Nanobody mutations at the interface with a PC4 domain protein

The target is a Methylobacterium protein containing the C-terminal domain of transcriptional coactivator p15 (PC4).

Target sequence: MTEPRTFCSIRKGNSEEIRVRLAEYRGAAFVDIRAFAPVRHKGGEPVPTRNGVCISRLRLRELIVGLQAIEREEGGR

Starting nanobody, numbered sequentially along the chain: QVQLQESGGGLEQPGGSLRLSCATSGVDLDDYFMGWYRQAPGKQRELVATFIFGGNPIYADFVEGRFTISRDNAKNTVYLQMNGLRPEDTAVYYCHAERYDTSTGEIYEYWGQGTQVTVSS

The two are predicted to dock like this:
Amino acid sequence: MTEPRTFCSIRKGNSEEIRVRLAEYRGAAFVDIRAFAPVRHKGGEPVPTRNGVCISRLRLRELIVGLQAIEREEGGR
Amino acid sequence: QVQLQESGGGLEQPGGSLRLSCATSGVDLDDYFMGWYRQAPGKQRELVATFIFGGNPIYADFVEGRFTISRDNAKNTVYLQMNGLRPEDTAVYYCHAERYDTSTGEIYEYWGQGTQVTVSS
């Protein structure tokens, strides 16, 4: 029962950012990778957009393995 | 405007199955957190499963792989397939939609009237 925590933010275009979070919605926790956009009228906290994916916490290791494989290929050229 | 109507509830035996349907109107399913909650007598309403916009759904821990949420965008309908039913699944099941207005930052919620699921003990 923790508040969502953003572990990194990656700039996307002019005003959006991709956030990698451990999110919670109504008591259900999940890993979320998602574009966030500014609220035009209030200047408040950016809000989640439909552009993203969520992944069960139980599948996080699989995601990491895939990302590490990509990183190894890019680092090897 | 937004309207949500559940159906498919009923009485089942332990281990049985039911499929709930939520017919929607006034909703683009890809713009909403769209899913199912339940409320047992004397308990607070709790999340069962929801789509996060048009992405992969999330499930409450108690579901333990027994329930599957799905949708048919052409019919504007969201489903909950309930397998392996247990007496503790007895509750009123509600369809729920939640939308964030990116212009104002306001959150809008909509609820159906509910459909009763009863699993005999």
């Amino acid at each position: 029962m923790t508040e969502p925590r953003t572990f990194c933010s990656i700039r996307k275009g002019n005003s959006e950012e991709i956030r990698v979070r451990l999110a919670e919605y109504r008591g259900a926790a999940f890993v979320d990778i998602r574009a966030f956009a500014p609220v035009r009228h209030k200047g408040g906290e950016p809000v989640p957009t439909r552009n993203g994916v969520c992944i069960s916490r139980l599948r996080l290791r699989e995601l990491i393995v895939g990302l590490q494989a990509i990183e190894r290929e890019e680092g090897g050229r | 405007q937004v309207q949500l109507q559940e159906s498919g509830g009923g009485l089942e035996q332990p281990g049985g199955s039911l499929r709930l349907s939520c017919a929607t109107s006034g909703v683009d399913l890809d713009d909403y957190f769209m899913g199912w909650y339940r409320q047992a007598p004397g308990k607070q309403r709790e999340l069962v499963a929801t789509f996060i916009f048009g992405g992969n759904p999330i499930y409450a821990d108690f579901v333990e792989g027994r329930f599957t949420i799905s949708r048919d965008n052409a019919k504007n309908t969201v489903y909950l397939q309930m397998n392996g039913l247990r007496p503790e699944d007895t509750a009123v099941y509600y369809c729920h939609a939640e939308r964030y207005d990116t212009s104002t930052g306001e959150i809008y919620e909509y609820w159906g009237q509910g459909t009763q699921v009863t699993v005999s003990s």

All structures and effects on binding here are computed predictions, not measurements.

1. Q: What is the predicted binding consequence of D30E in CDR1? A: Essentially unaltered binding. The longer Glu30 keeps the salt bridge that Asp30 makes with target Arg50, so either acid seems to serve. A new backbone hydrogen bond from binder Ser103 to target His41 brings no evident benefit. The starting nanobody remains the parent sequence.

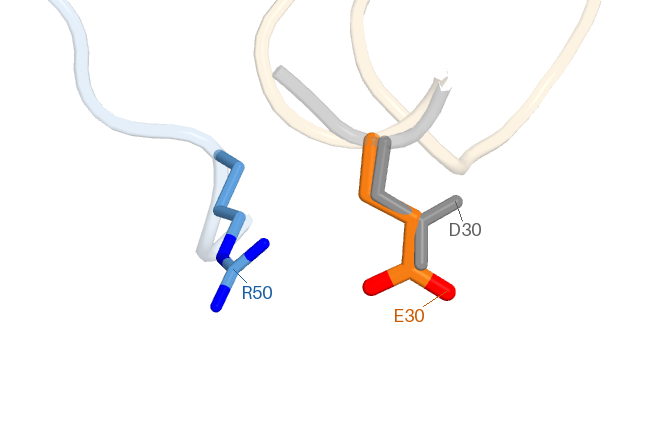
D30E beside target Arg50, with the old side chain gray, the new one orange and target residues blue. Here and below, any dashes link polar atoms that lie close in one sampled model; the discussion ignores those that don't recur across predictions.

2. Q: Does P57E+Y100R tend to improve or spoil predicted binding? A: It tends to improve it. In CDR2, position 57 only grazes target Cys54, before and after. In CDR3, Tyr100 rests on target Pro48, whereas Arg100 just brushes target Tyr25. The nanobody shifts, loosening its contact with the target's 47–50 loop, while its Asn56 gains hydrogen bonds to target Arg34 and the Gly52 backbone. This reseating may explain the gain, but neither mutation can be credited alone. Both enter the parent sequence.

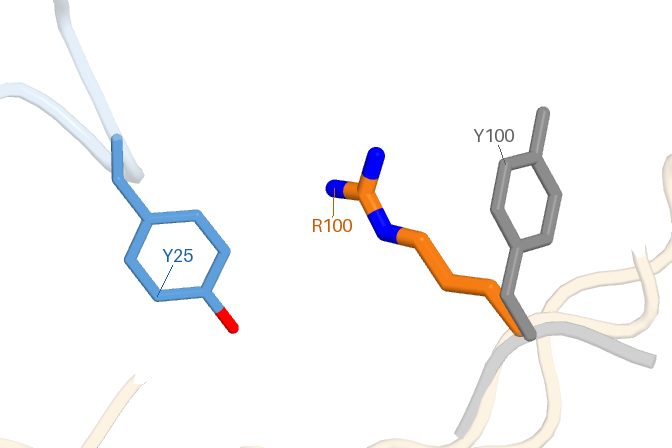
Y100R near target Tyr25, with the old binder laid onto the new pose.

3. Q: How should I58L in CDR2 rank against the parent sequence in predicted binding? A: Above it. Ile58 lies against target Tyr25, Phe30 and Cys54; Leu58 keeps the aromatic partners and trades Cys54 for Ala28. Binder Asn56 also leaves Cys54. Leucine branches farther from the backbone, which may fit this hydrophobic strand surface better. I58L is carried forward.

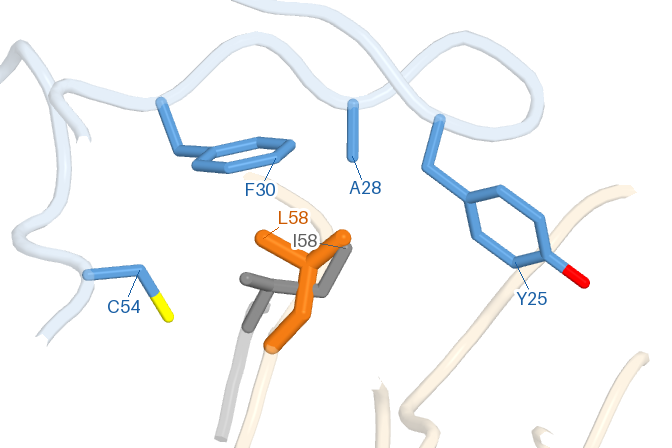
I58L among target Tyr25, Ala28, Phe30 and Cys54.

4. Q: Does F53H in CDR2 outperform the parent sequence at binding? A: No, it is predicted to underperform. Phe53 nestles against target Phe30, Arg34 and Pro48, but His53 retains only Arg34. The smaller, more polar ring probably covers this site less well, even though binder Asn56 regains target Cys54. Phe53 stays.

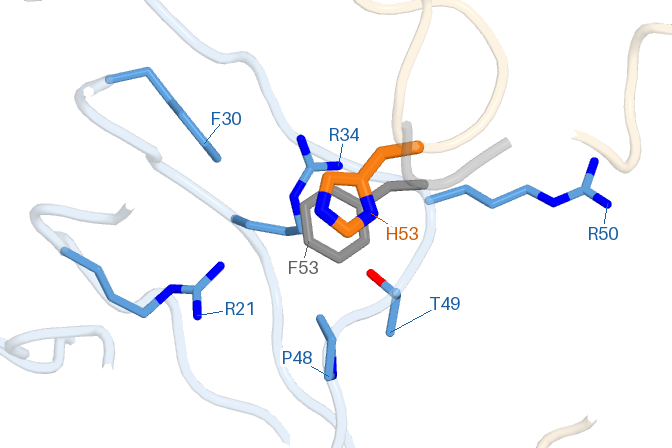
F53H with target Phe30, Arg34, Pro48 and their neighbors.

5. Q: Would E57L help or hurt the modelled interaction? A: Hurt. Glutamate and leucine alike merely skim target Cys54, so the contacts do not explain the loss. Glu57 is kept.

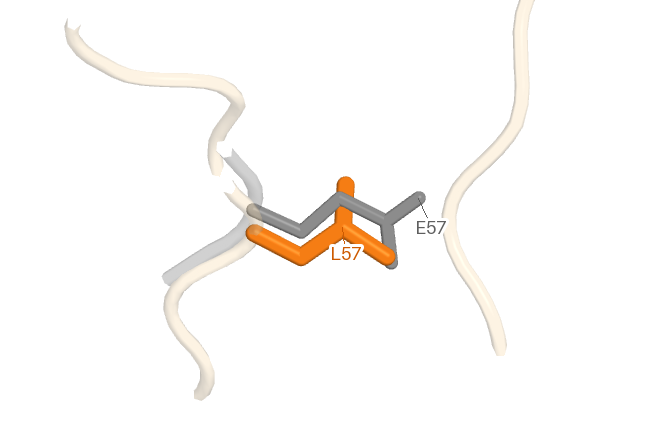
E57L, with no target residue close enough to be drawn.

6. Q: Would F53M outcompete the parent sequence for the target? A: No, it is predicted to lose. Met53 touches target Arg34 but gives up Phe30 and Pro48, suggesting that a flexible hydrophobic chain is a poor substitute for a flat ring. New contacts from binder Asp30 and Asp31 to target Arg50, and from binder Asn56 to target Val53, do not make up the difference. Phe53 stays.

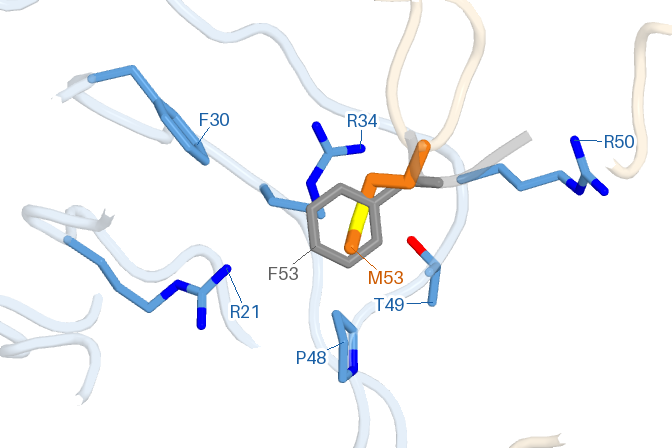
F53M with target Phe30, Arg34, Pro48 and their neighbors.

7. Q: What does N56S+E57D in CDR2 do to predicted binding? A: It leaves it about the same. Ser56 preserves the hydrogen bond to target Arg34 but lacks the one Asn56 makes to the target's Gly52 backbone. Asp57, like Glu57, hardly reaches target Cys54. The Gly52 bond may be dispensable, although the mutations could offset each other. Neither is adopted.

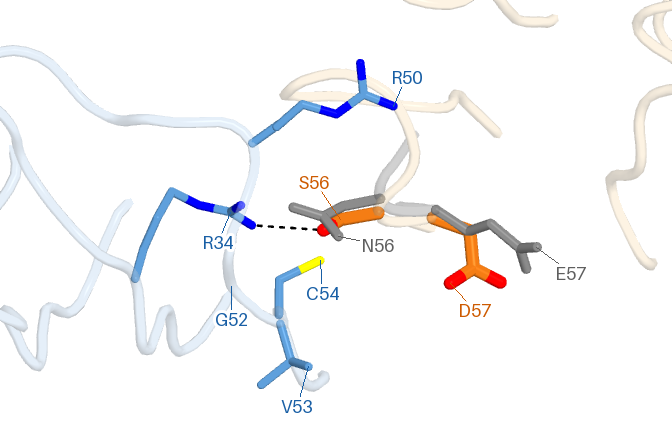
N56S and E57D near target Arg34, Gly52 and Cys54.

8. Q: Is F53D expected to improve or spoil binding? A: To spoil it badly. The mutant has no reliable docked arrangement, so its contacts cannot be read. An acid might seem a natural partner for target Arg34, but aspartate probably cannot replace the ring's broad contact with that residue, Phe30 and Pro48. Phe53 stays.

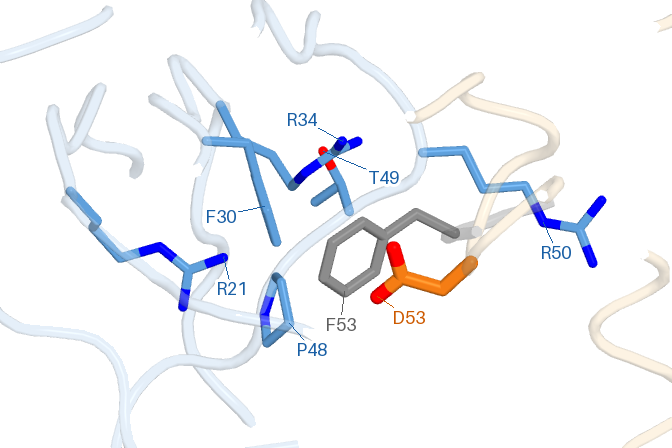
F53D with target Phe30, Arg34, Pro48 and their neighbors.

9. Q: Where does F53I rank in predicted binding? A: Far below the parent sequence. The complex is too uncertain to show what replaces the contacts of Phe53. Isoleucine is hydrophobic, but it is shorter and branches next to the backbone, so shape seems to matter in spanning target Arg34 and Pro48. The mutation is dropped.

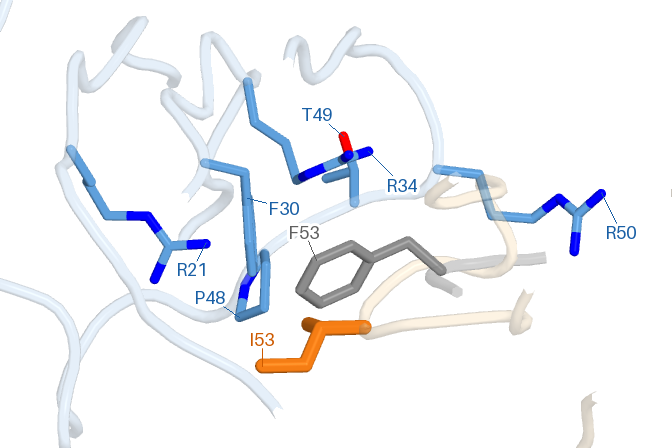
F53I with target Phe30, Arg34, Pro48 and their neighbors.

10. Q: Does N56R+E98D outperform the parent sequence? A: No, predicted binding is much worse, and no dependable binding mode emerges. In the parent sequence, Asn56 hydrogen-bonds to target Arg34 and Gly52, while Glu98 in CDR3 lies against target Tyr25, hydrogen-bonds to it and pairs with target Arg26. Arg56 could repel Arg34, and the shorter Asp98 could fall short of its partners; either or both may be responsible. Neither is kept.

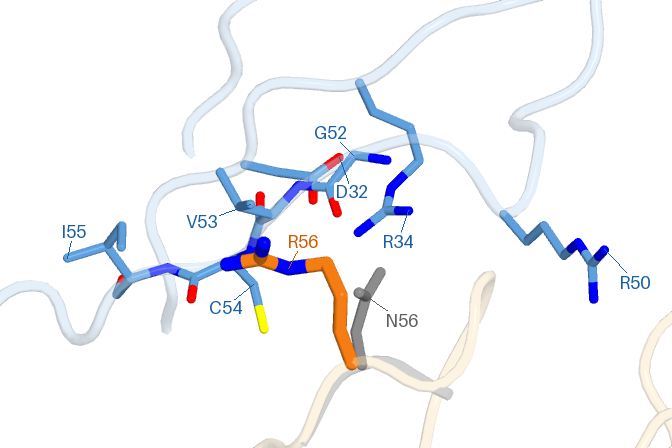
N56R laid onto the earlier design's pose, near target Asp32, Arg34, Gly52 and Cys54.

11. Q: Would F53S help or hurt predicted binding? A: Hurt, and severely. The nanobody can no longer be placed on the target with confidence. Tiny, polar serine presumably leaves bare the surface that Phe53 covers on target Phe30, Arg34 and Pro48. Phe53 stays.

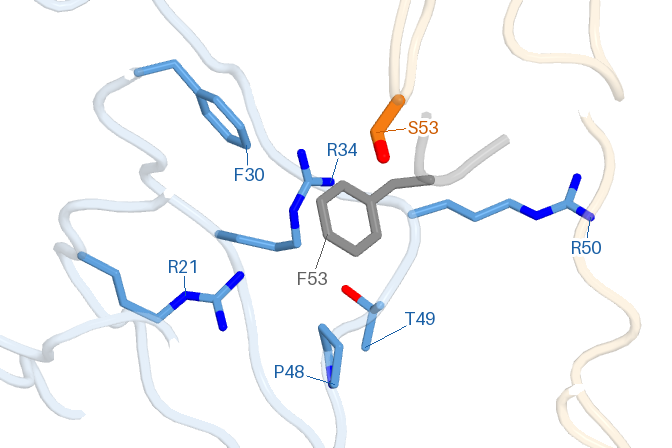
F53S with target Phe30, Arg34, Pro48 and their neighbors.

12. Q: Would Y59M in CDR2 outcompete the parent sequence? A: Plausibly not; they look evenly matched in the prediction. Tyr59 only brushes target Ala28, and Met59 makes no lasting contact, as expected at the edge of an interface. Binder Asn56 loses its bond to the target's Gly52 backbone, again without apparent cost. Tyr59 is retained.

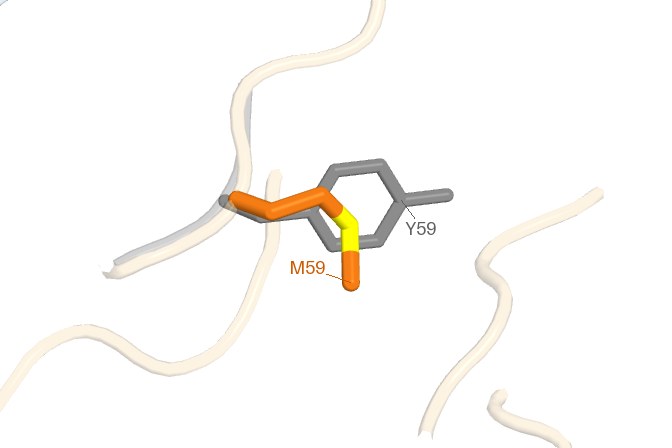
Y59M, with no target residue close enough to be drawn.

13. Q: What is the computed binding consequence of T50I in CDR2? A: Reduced binding. Both side chains sit against target Tyr25, and binder Asn56 even gains contact with target Cys54, so the contacts offer no clear explanation. The extra bulk or the missing hydroxyl may be unwelcome. Thr50 stays.

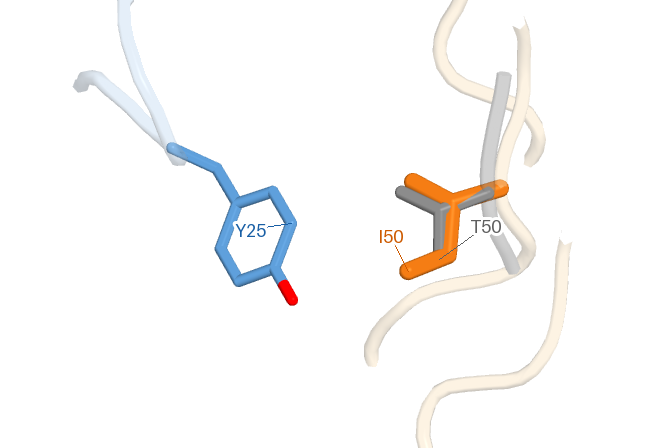
T50I beside target Tyr25.

14. Q: Does N56T tend to improve or spoil modelled binding? A: It tends to improve it. Thr56 keeps the hydrogen bond to target Arg34, gives up the one to the Gly52 backbone and settles against target Cys54. Framework Asp61 also gains a hydrogen bond to the target's Ser56. With both a hydroxyl and a methyl group, threonine plausibly suits a spot where polar and nonpolar surfaces meet. N56T joins the parent sequence.

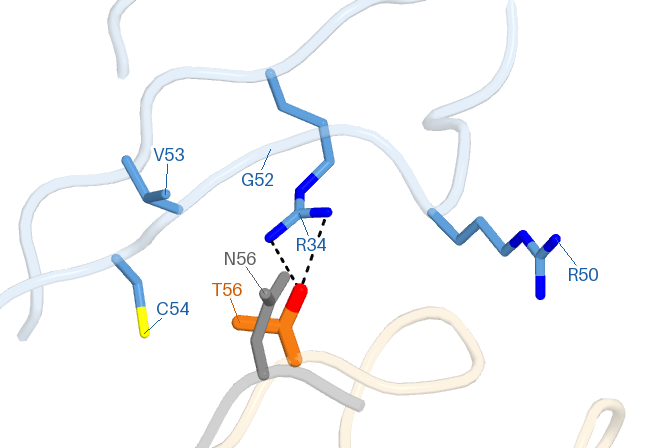
N56T near target Arg34, Gly52, Val53 and Cys54.

15. Q: How should I52G in CDR2 rank in predicted binding? A: Far below the parent sequence, with no trustworthy placement on the target. Ile52 presses against target Tyr25 and Phe30. Glycine removes that hydrophobic side chain and may also make the loop too flexible. Ile52 stays.

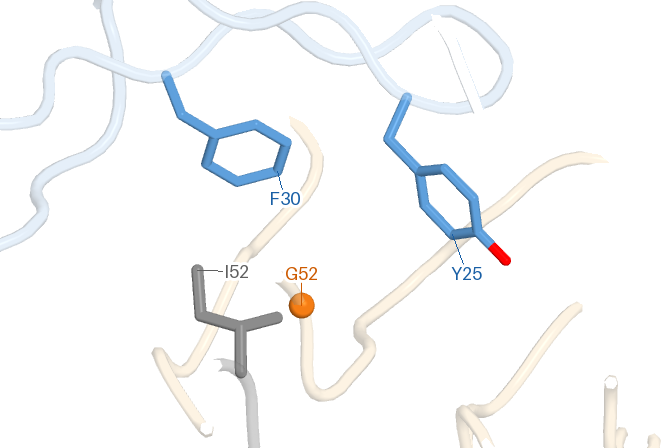
I52G beside target Tyr25 and Phe30.

16. Q: Does F53Y+E106K outperform the parent sequence? A: Yes, it is predicted to bind better. Tyr53 keeps the contacts that Phe53 now makes with target Arg34 and Pro48 and adds a hydrogen bond to target Arg21, while binder Ile52 slips off target Tyr25. Position 106 in CDR3 has no persistent target contact as either residue. The added hydroxyl is an appealing explanation, but the charge reversal could also contribute. Both mutations are carried forward.

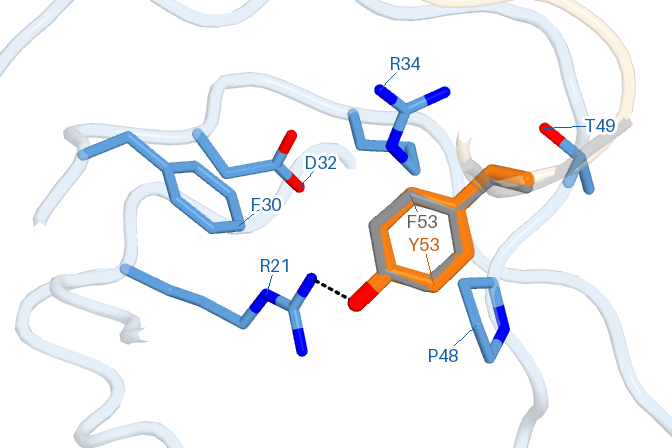
F53Y with target Arg21, Arg34, Pro48 and their neighbors.

17. Q: Would Y53V help or hurt the computed interaction? A: Hurt a great deal, leaving the docking unresolved. Valine cannot offer the hydrogen bond to target Arg21 and is probably too short to cover Arg34 and Pro48, echoing the isoleucine mutant. Tyr53 stays.

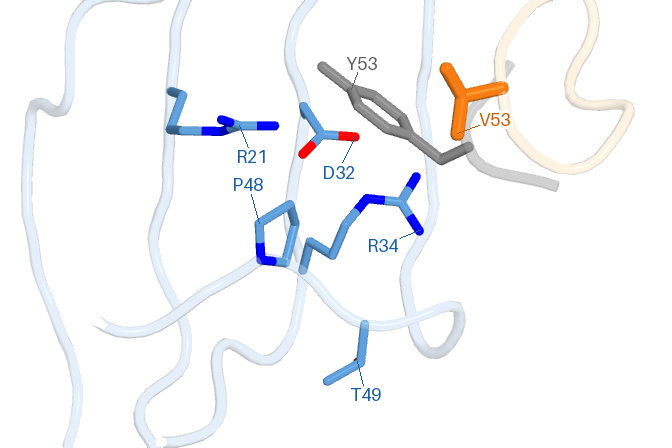
Y53V with target Arg21, Arg34, Pro48 and their neighbors.

18. Q: Would E57V+L58K outcompete the parent sequence? A: No, it is predicted to lose by a wide margin, and its position on the target is uncertain. Glu57 is peripheral, but Leu58 now covers target Tyr25, Ala28, Phe30 and Cys54, where a charged lysine would probably be costly to bury. Still, E57L alone is unfavorable, so valine may share the blame. Neither is adopted.

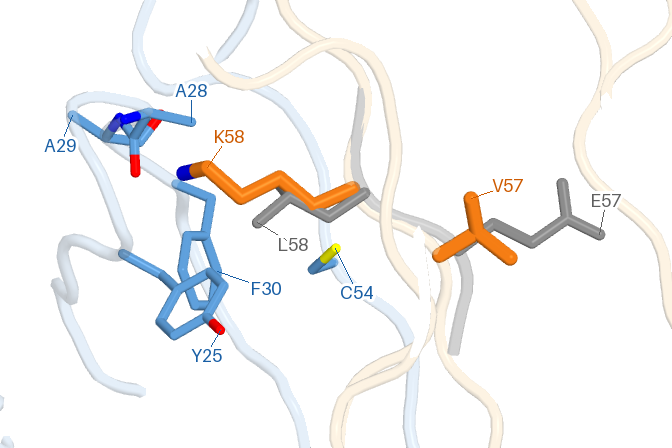
L58K and E57V laid onto the earlier design's pose, near target Tyr25, Ala28, Phe30 and Cys54.

19. Q: What does I52V+Y53W mean for predicted binding? A: Sharply reduced binding, with no credible model of the complex. Valine shortens the side chain that meets target Phe30. Tryptophan lacks the hydroxyl available to target Arg21 and may be too bulky beside Arg34 and Pro48. The two effects cannot be separated, and the parent sequence stands.

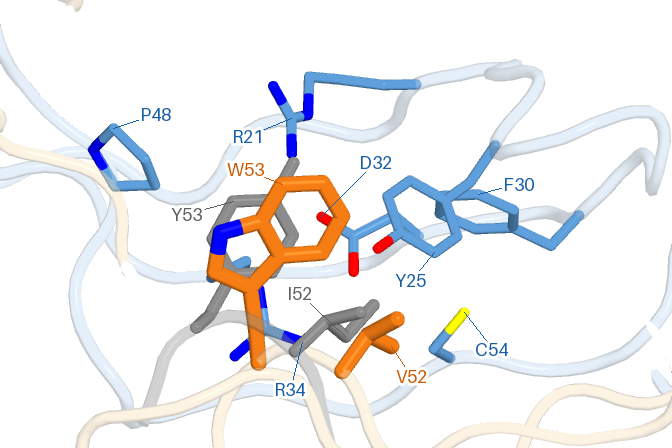
Y53W and I52V near target Arg21, Phe30, Arg34 and Pro48.

The best design is mutant 16, carrying F53Y+N56T+P57E+I58L+Y100R+E106K. It is predicted to bind far better than the starting nanobody, with moderate confidence in the modelled interface.

Final sequence: QVQLQESGGGLEQPGGSLRLSCATSGVDLDDYFMGWYRQAPGKQRELVATFIYGGTELYADFVEGRFTISRDNAKNTVYLQMNGLRPEDTAVYYCHAERRDTSTGKIYEYWGQGTQVTVSS

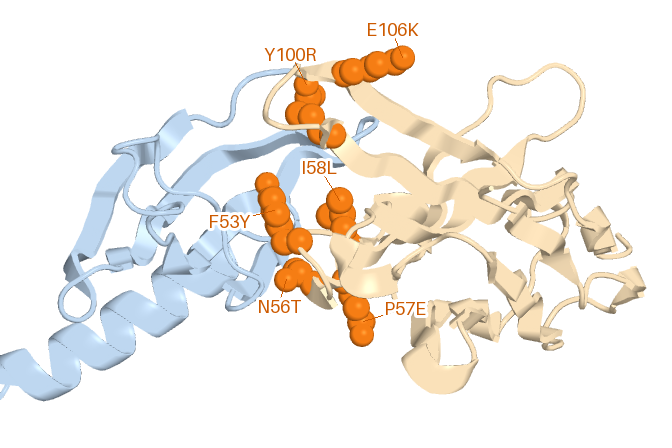
The final complex, with the target pale blue, the binder pale orange and the side chains that differ from the start as orange spheres.

What does this target want from a binder? The predictions favor an interface centered on CDR2. Position 53 prefers a six-membered aromatic ring against target Arg34 and Pro48, and tyrosine there also reaches Arg21. Hydrophobic Ile52 and Leu58 cover the patch around target Phe30, with Thr50 beside target Tyr25. Position 56 favors threonine, which in the final model hydrogen-bonds to target Arg34 and, once more, the Gly52 backbone, while touching Val53 and Cys54.

Around this core, the models retain acids facing target arginines: Asp30 with Arg50, and Glu98 and Glu109 with Arg26. Framework Tyr37 and Leu47 also flank target Arg26, and Glu98 and Phe33 meet target Tyr25, though none of these four is varied alone. Glutamate at 30 and methionine at 59 are tolerated.

The predictions disfavor small, aliphatic or acidic residues at 53, as well as histidine and methionine there, along with glycine at 52, isoleucine at 50 and leucine at 57. N56R+E98D, E57V+L58K and I52V+Y53W are also best avoided, although the evidence against them applies only to the pairs.